The target is an HMA domain-containing protein from Bacteroidota, or possibly one domain of it: MQTKQFQFKTNLNCGNCVSKVQNELDNAPNIQEWSVDTDNPEKILTVTADENAQETIETIVKSKGFLIEII

The starting binder is a nanobody (VHH) of 125 residues: QVQLVETGGGLVQPGGSLRLSCTASGFTIIDYSMNWVRQAPGKGLEWLSGIRKNGGDTYYADSVKGRFTISRDNAKNTLYLQMNSLQPDDTAVYFCAKGGYYRDSSGIYPGGGIWGQGTQVTVSS

Structure prediction before any mutation:
């Protein structure tokens, strides 16, 4: 499968918020790379992952108590 | 101590080539998915290329496919990015990365992984 870059709006406001999702994102087998721009007002999460990974990403972030909406 | 150090950046003319190196200390790069990302002036971070742990499968963003090649040398614990046919819009700071990251107004921070400090690539006549 091809990889795709996804962008999401989130409420991951700071490094402490990011630390709550980082292990699950880093360990997911269908996610190659991710980043969060906490300086952006929309707290953009950018993910490079298999093209079918959208639900996996959303589930990880929601499971830790954060909001996420694909752009 | 765990560290990534990028080298090989510089000034190059359009159409030129550079090879970036990223040497790891404190961990073995074959055990992890490793990536190259860049930040151009006025833009956010852009993922360029990755190499998957264990099997070594390689992946590229469309913007660099056919021009850039990711590789690694396990004996030297070093990740490479061979960049050919460079153009002015490739000008950026290039980072190698283990795992994800976040940024704020002060800088770029590992989320649970490791980043190097970056190497500047400038493509200009």
């Amino acid at each position: 499968m091809q990889t795709k870059q996804f962008q999401f709006k989130t409420n991951l406001n700071c490094g402490n918020c990011v630390s709550k999702v980082q292990n699950e994102l880093d360990n997911a087998p269908n996610i190659q790379e991710w980043s969060v721009d906490t300086d952006n007002p929309e707290k953009i999460l950018t993910v490079t992952a298999d093209e079918n990974a959208q639900e996996t990403i959303e589930t990880i972030v929601k499971s830790k108590g954060f909001l996420i909406e694909i752009i | 101590q765990v560290q990534l150090v990028e080298t090989g950046g510089g000034l190059v003319q359009p159409g030129g080539s550079l090879r970036l190196s990223c040497t790891a200390s404190g961990f073995t790069i074959i055990d992890y998915s490793m990536n190259w990302v860049r930040q151009a002036p006025g833009k956010g971070l852009e993922w360029l290329s990755g190499i998957r742990k264990n099997g070594g499968d390689t992946y590229y963003a469309d913007s660099v496919k056919g021009r850039f090649t990711i590789s690694r040398d396990n004996a030297k614990n070093t990740l490479y990015l061979q960049m050919n046919s460079l153009q002015p819009d490739d000008t950026a700071v290039y980072f190698c990365a283990k795992g994800g990251y976040y940024r704020d107004s002060s800088g770029i921070y590992p989320g649970g992984g490791i980043w190097g400090q970056g190497t500047q690539v400038t493509v200009s006549s």

The site of interest on the target combines helical residues, including G15, V18, Q22, D26 and N27, with a strand running from Q32 to D37 and the loops on either side of it. Numbering is sequential along each chain and follows no antibody scheme. All structures and outcomes here are computed predictions that no measurement has verified.

Each variant makes one substitution in the parent, meaning the best binder so far. The first parent is the starting design, which cannot be placed on the target with confidence.

Problem: Would G to Y at position 100, in CDR3, be considered an affinity-maturing change?

Solution: No, it is predicted to erode affinity. Tyrosine puts a large aromatic ring where there was no side chain. Neither parent nor variant has a reliable pose, so contacts cannot explain the loss.

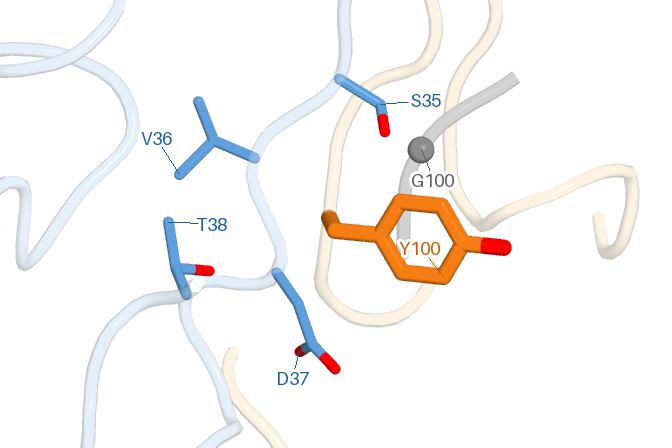
G to Y at position 100, with the parent laid onto the variant's pose, showing the old residue in gray, the new in orange and target S35, V36, D37 and T38 in blue. Here and below, any dashes link polar atoms that lie close in one sampled model; the text goes by what most predictions agree on, which may be fewer bonds.

Problem: Suppose G to D at position 100 were present. Would this nanobody become a poorer binder?

Solution: Yes, a poorer one, by prediction. Aspartate is smaller than tyrosine and negatively charged, yet placement remains uncertain. Since two such different residues both lose, the loop may need glycine's flexibility.

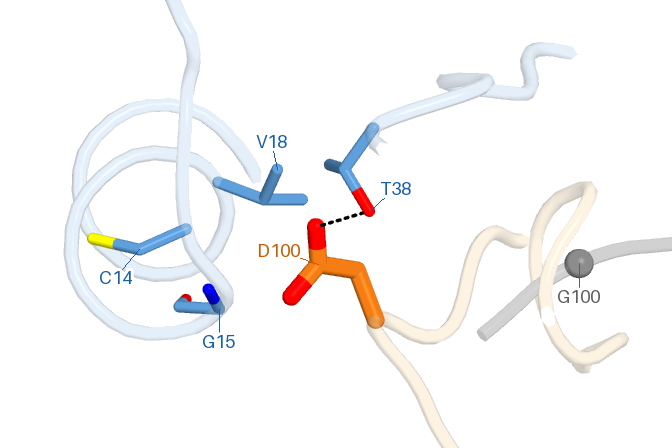
G to D at position 100, with the parent laid onto the variant's pose, near target C14, G15, V18 and T38.

Problem: Plainly put, does G to N at position 99 help or harm binding?

Solution: It harms predicted binding. This CDR3 position gains an amide capable of hydrogen bonding, but there is no trustworthy pose in which to look for a cause.

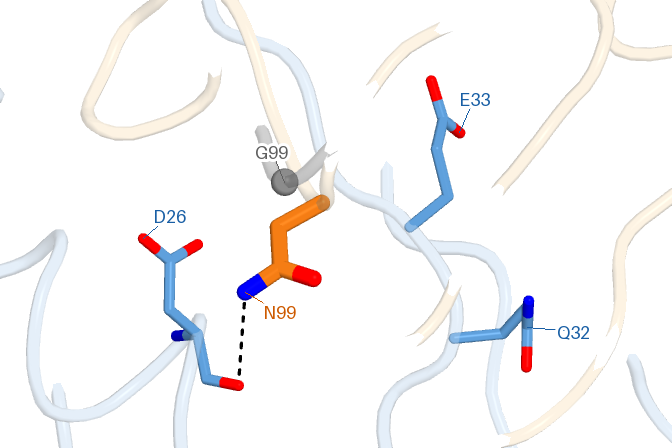
G to N at position 99, with target D26, Q32 and E33.

Problem: Does G to L at position 112, later in CDR3, help or hurt?

Solution: It is expected to hurt. Leucine adds hydrophobic bulk and restricts the backbone, though with the binder's placement unresolved, neither effect can be singled out.

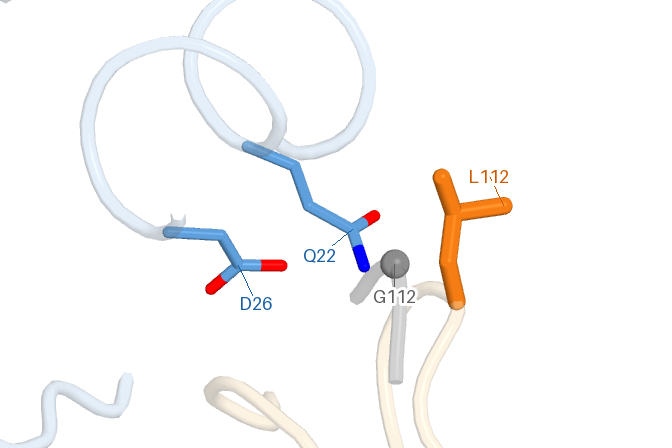
G to L at position 112, with target Q22 and D26.

Problem: What happens to binding if we go with Y to I at position 102?

Solution: Modelled binding gets weaker. A branched aliphatic side chain replaces an aromatic ring in CDR3, with no dependable contacts before or after. The starting design remains the parent.

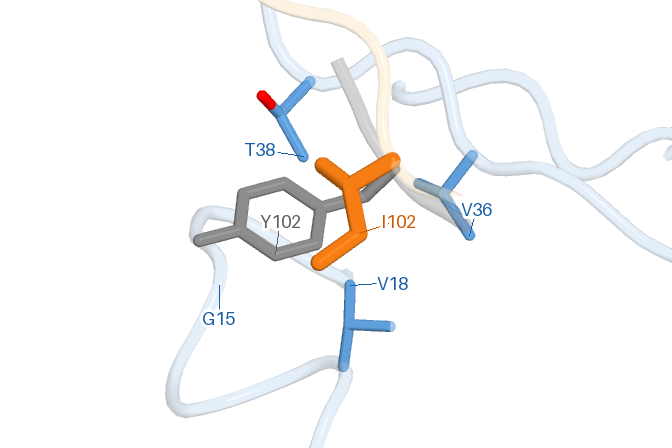
Y to I at position 102, with target G15, V18, V36 and T38.

Problem: In terms of binding, is the variant with Y to R at position 101 an improvement or a regression over the parent?

Solution: A large predicted improvement. Where the parent has no settled placement, the variant docks confidently. Its R101, in CDR3, forms a salt bridge with target E33 and lies against S35, while its backbone hydrogen-bonds to the backbones of target W34 and V36.

Arginine's long, positive side chain suits the acidic E33. That pairing plausibly aligns the loop with the target strand so that the main chains can bond. This variant becomes the parent.

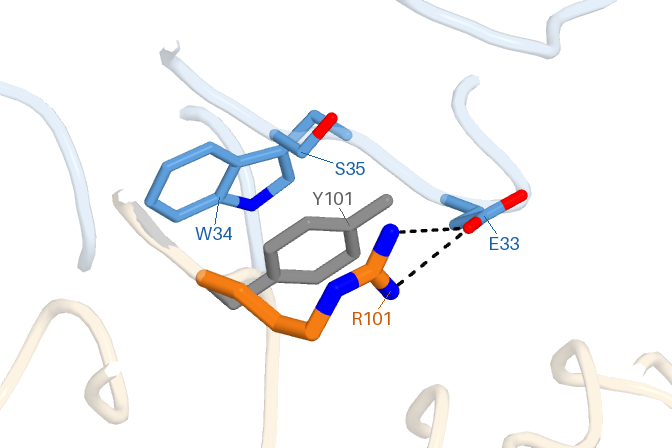
Y to R at position 101, with target E33, W34 and S35.

Problem: Would G to V at position 100 count as an affinity-maturing change?

Solution: No, it sharply erodes predicted affinity. In the parent, the backbone of G100 hydrogen-bonds to target D26, whereas with valine the whole pose becomes uncertain. Aromatic, acidic and branched replacements have now all lost here, which suggests a need for glycine's small size or backbone freedom.

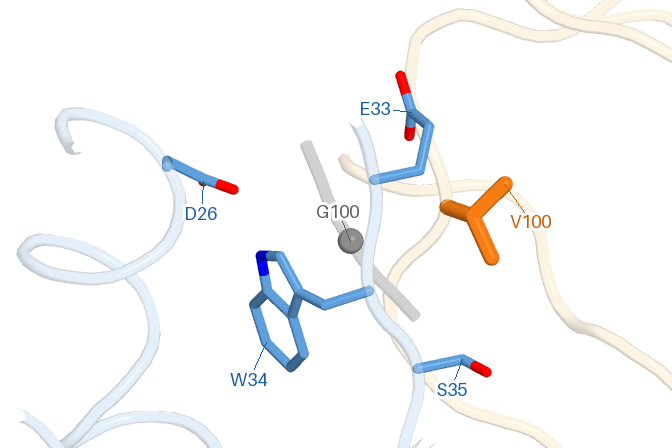
G to V at position 100, with target D26, E33, W34 and S35.

Problem: Suppose the parent carried G to H at position 99. Would it become a poorer binder?

Solution: Yes, a far poorer one in the prediction. G99 only grazes target D26, yet histidine leaves the binder without a reliable placement. The glycine may matter more for the shape it allows CDR3 than for what it touches.

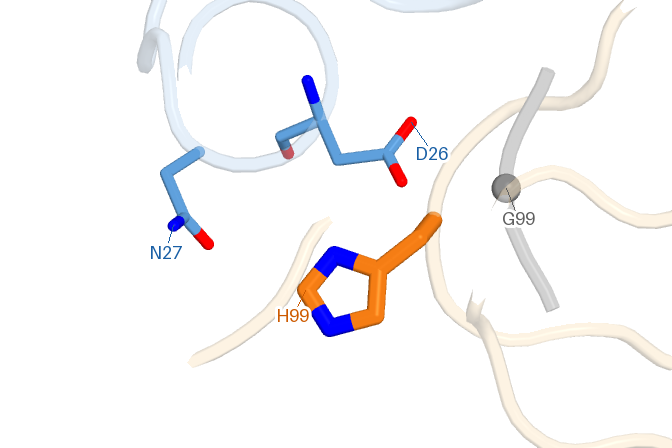
G to H at position 99, with target D26 and N27.

Problem: In plain terms, does K to R at position 53, in CDR2, help or harm binding?

Solution: It greatly harms modelled binding. The parent's K53 hydrogen-bonds to the backbone of target D26, A28 and I31 and rests against target I31 and Q32. Arginine keeps the charge, but confidence in the pose is lost. Lysine's compact ammonium tip probably fits among the backbone carbonyls in a way that a broad, flat guanidinium cannot.

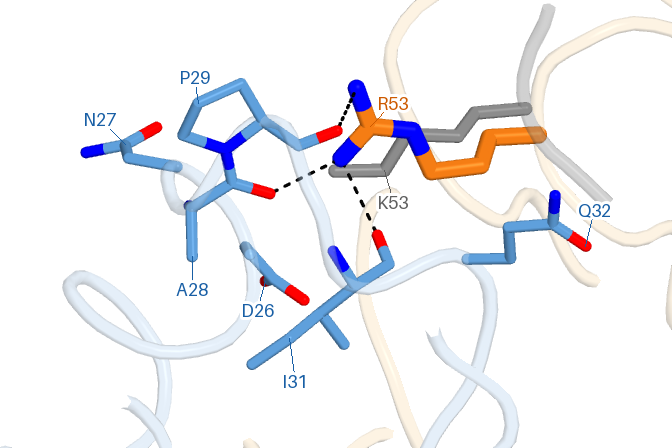
K to R at position 53, with target D26, N27, A28, P29, I31 and Q32.

Problem: Does Y to F at position 32, in CDR1, help or hurt?

Solution: Neither, as predicted binding is about the same. Binder Y32 sits against target D26 and N27 and hydrogen-bonds to N27. Phenylalanine lacks the hydroxyl and keeps only the contact with D26, so the interactions with N27 appear dispensable. With nothing gained, the parent keeps Y32.

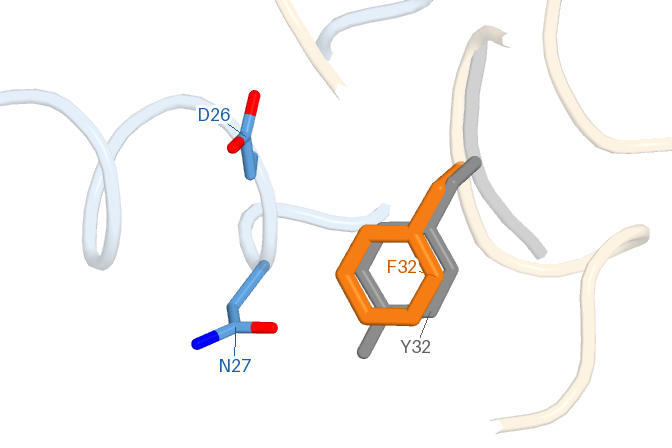
Y to F at position 32, with target D26 and N27.

Problem: What happens to binding if we choose G to P at position 111, in CDR3?

Solution: It is computed to get much weaker. G111 lightly brushes target G15, V18, S19, Q22 and W34, while the proline variant has no convincing pose. Proline's ring locks the backbone and removes its amide hydrogen, which may distort the loop.

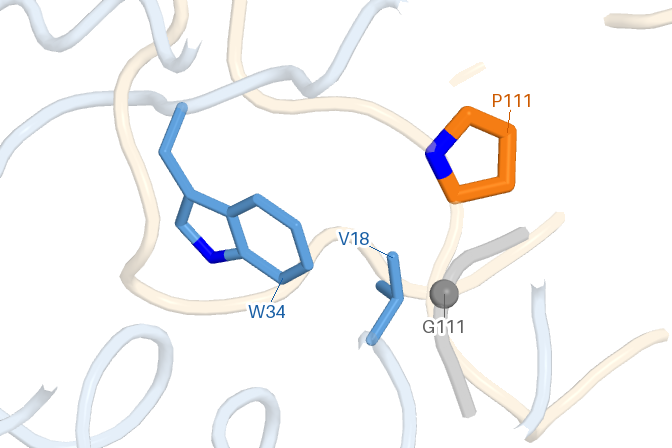
G to P at position 111, with the variant laid onto the parent's pose, near target V18 and W34.

Problem: Is the variant with R to F at position 101 an improvement or a regression in binding?

Solution: A large predicted regression. F101 still lies against target S35 and keeps the backbone bond to V36, but the salt bridge to E33 and the backbone bond to W34 are gone. Both tyrosine and phenylalanine fare far worse than arginine here, supporting the inference that the charge pairing matters.

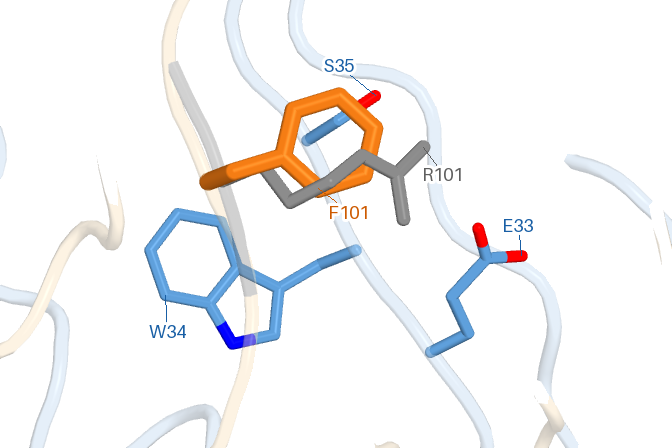
R to F at position 101, with target E33, W34 and S35.

Problem: Would D to E at position 31, in CDR1, mature affinity?

Solution: No, predicted affinity stays flat. Both residues make only glancing contact with target D26, so lengthening the side chain while keeping its charge changes little at this edge of the interface. The parent keeps D31.

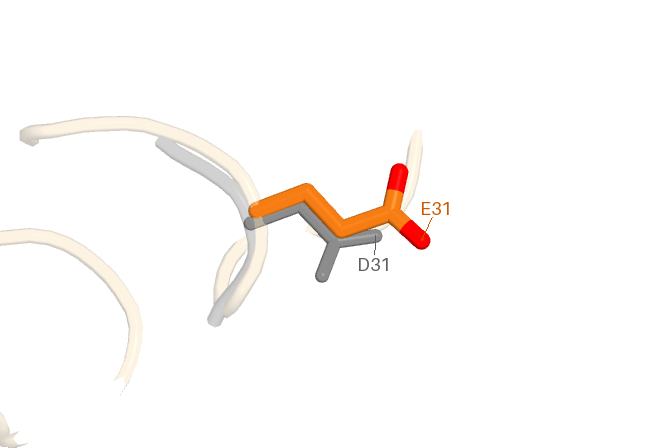
D to E at position 31, with no target residue close enough to be drawn.

Problem: Suppose G to A at position 111 were present. Would the nanobody become a poorer binder?

Solution: No, it is predicted to be a better one. Glycine's faint contacts give way to real packing of A111 against target Q22 and W34. Elsewhere, binder Y102 loses its contact with target T38, but the balance is favorable.

A methyl group likely fills a small gap beside the tryptophan without constraining the loop as proline does. This variant, carrying R101 and A111, becomes the parent.

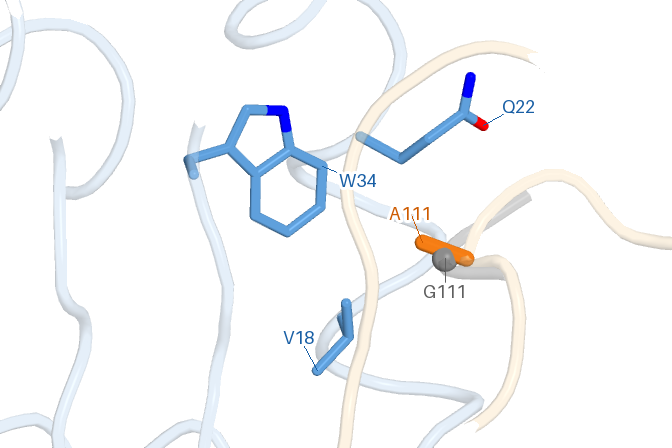
G to A at position 111, with target V18, Q22 and W34.

Problem: Put simply, does K to N at position 53 help or harm binding?

Solution: It harms predicted binding severely. In this parent, K53 retains its bonds to the backbone of target D26, A28 and I31 and its packing against I31 and Q32, and it also has a main-chain bond with Q32. With asparagine, the binder cannot be placed reliably. Short and neutral, asparagine probably cannot reach the same carbonyls. Taken with the arginine result, this suggests that both length and tip shape matter.

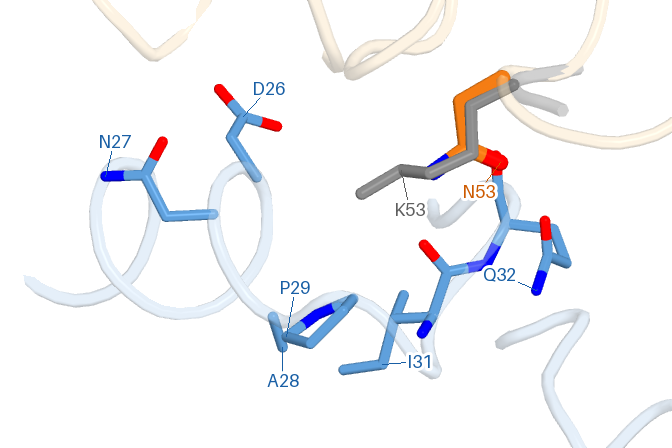
K to N at position 53, with the variant laid onto the parent's pose, near target D26, N27, A28, P29, I31 and Q32.

Problem: Does G to R at position 99 help or hurt?

Solution: It is expected to hurt a great deal. G99 skims the acidic target D26, so a salt bridge might seem within reach, but the variant has no dependable pose. Asparagine, histidine and arginine all lose here, which points to limited room or a backbone shape that favors glycine.

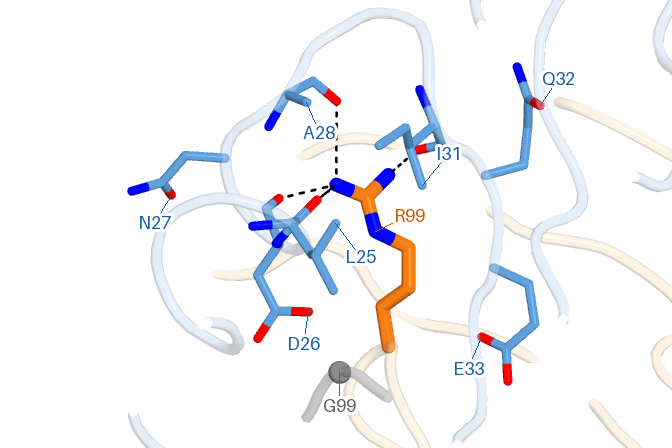
G to R at position 99, with target L25, D26, N27, A28, I31, Q32 and E33.

The best design overall combines Y to R at position 101 with G to A at position 111. Its interface is modelled with confidence, and it is predicted to bind far better than the starting design.

Its sequence is: QVQLVETGGGLVQPGGSLRLSCTASGFTIIDYSMNWVRQAPGKGLEWLSGIRKNGGDTYYADSVKGRFTISRDNAKNTLYLQMNSLQPDDTAVYFCAKGGRYRDSSGIYPAGGIWGQGTQVTVSS

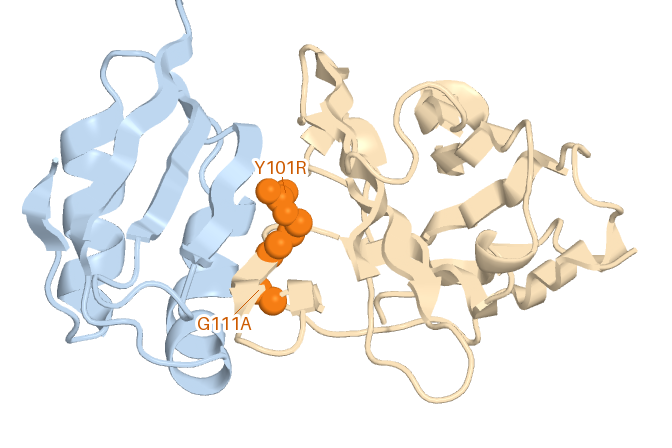
The whole final complex, with the target in pale blue, the binder in pale orange and the side chains of binder R101 and A111 as orange spheres.

The predictions favor a binder that lays CDR3 along the target's strand and meets E33 with positive charge. Arginine at binder position 101 supplies both the salt bridge and backbone bonds to target W34 and V36, and binder R103 extends the main-chain pairing to V36, T38 and D39. Binder Y102 covers target G15, V18 and V36, while a small alanine at position 111 suits the surface formed by target Q22 and W34.

In CDR2, they favor lysine at position 53, bonded to the target backbone at D26, A28 and I31. Binder R52 adds another salt bridge to target E33, Y59 hydrogen-bonds to that same glutamate, and N54 bonds to target Q32, although no variant tests these residues or R103. CDR1 looks more tolerant, accepting tyrosine or phenylalanine at position 32 and either acidic residue at 31.

Finally, the predictions favor keeping glycine at binder positions 99 and 100. They argue against tyrosine or phenylalanine at 101, proline at 111, and asparagine or even the like-charged arginine at 53. Isoleucine at 102 and leucine at 112 are also disfavored, though both are tested only in a parent whose pose is uncertain.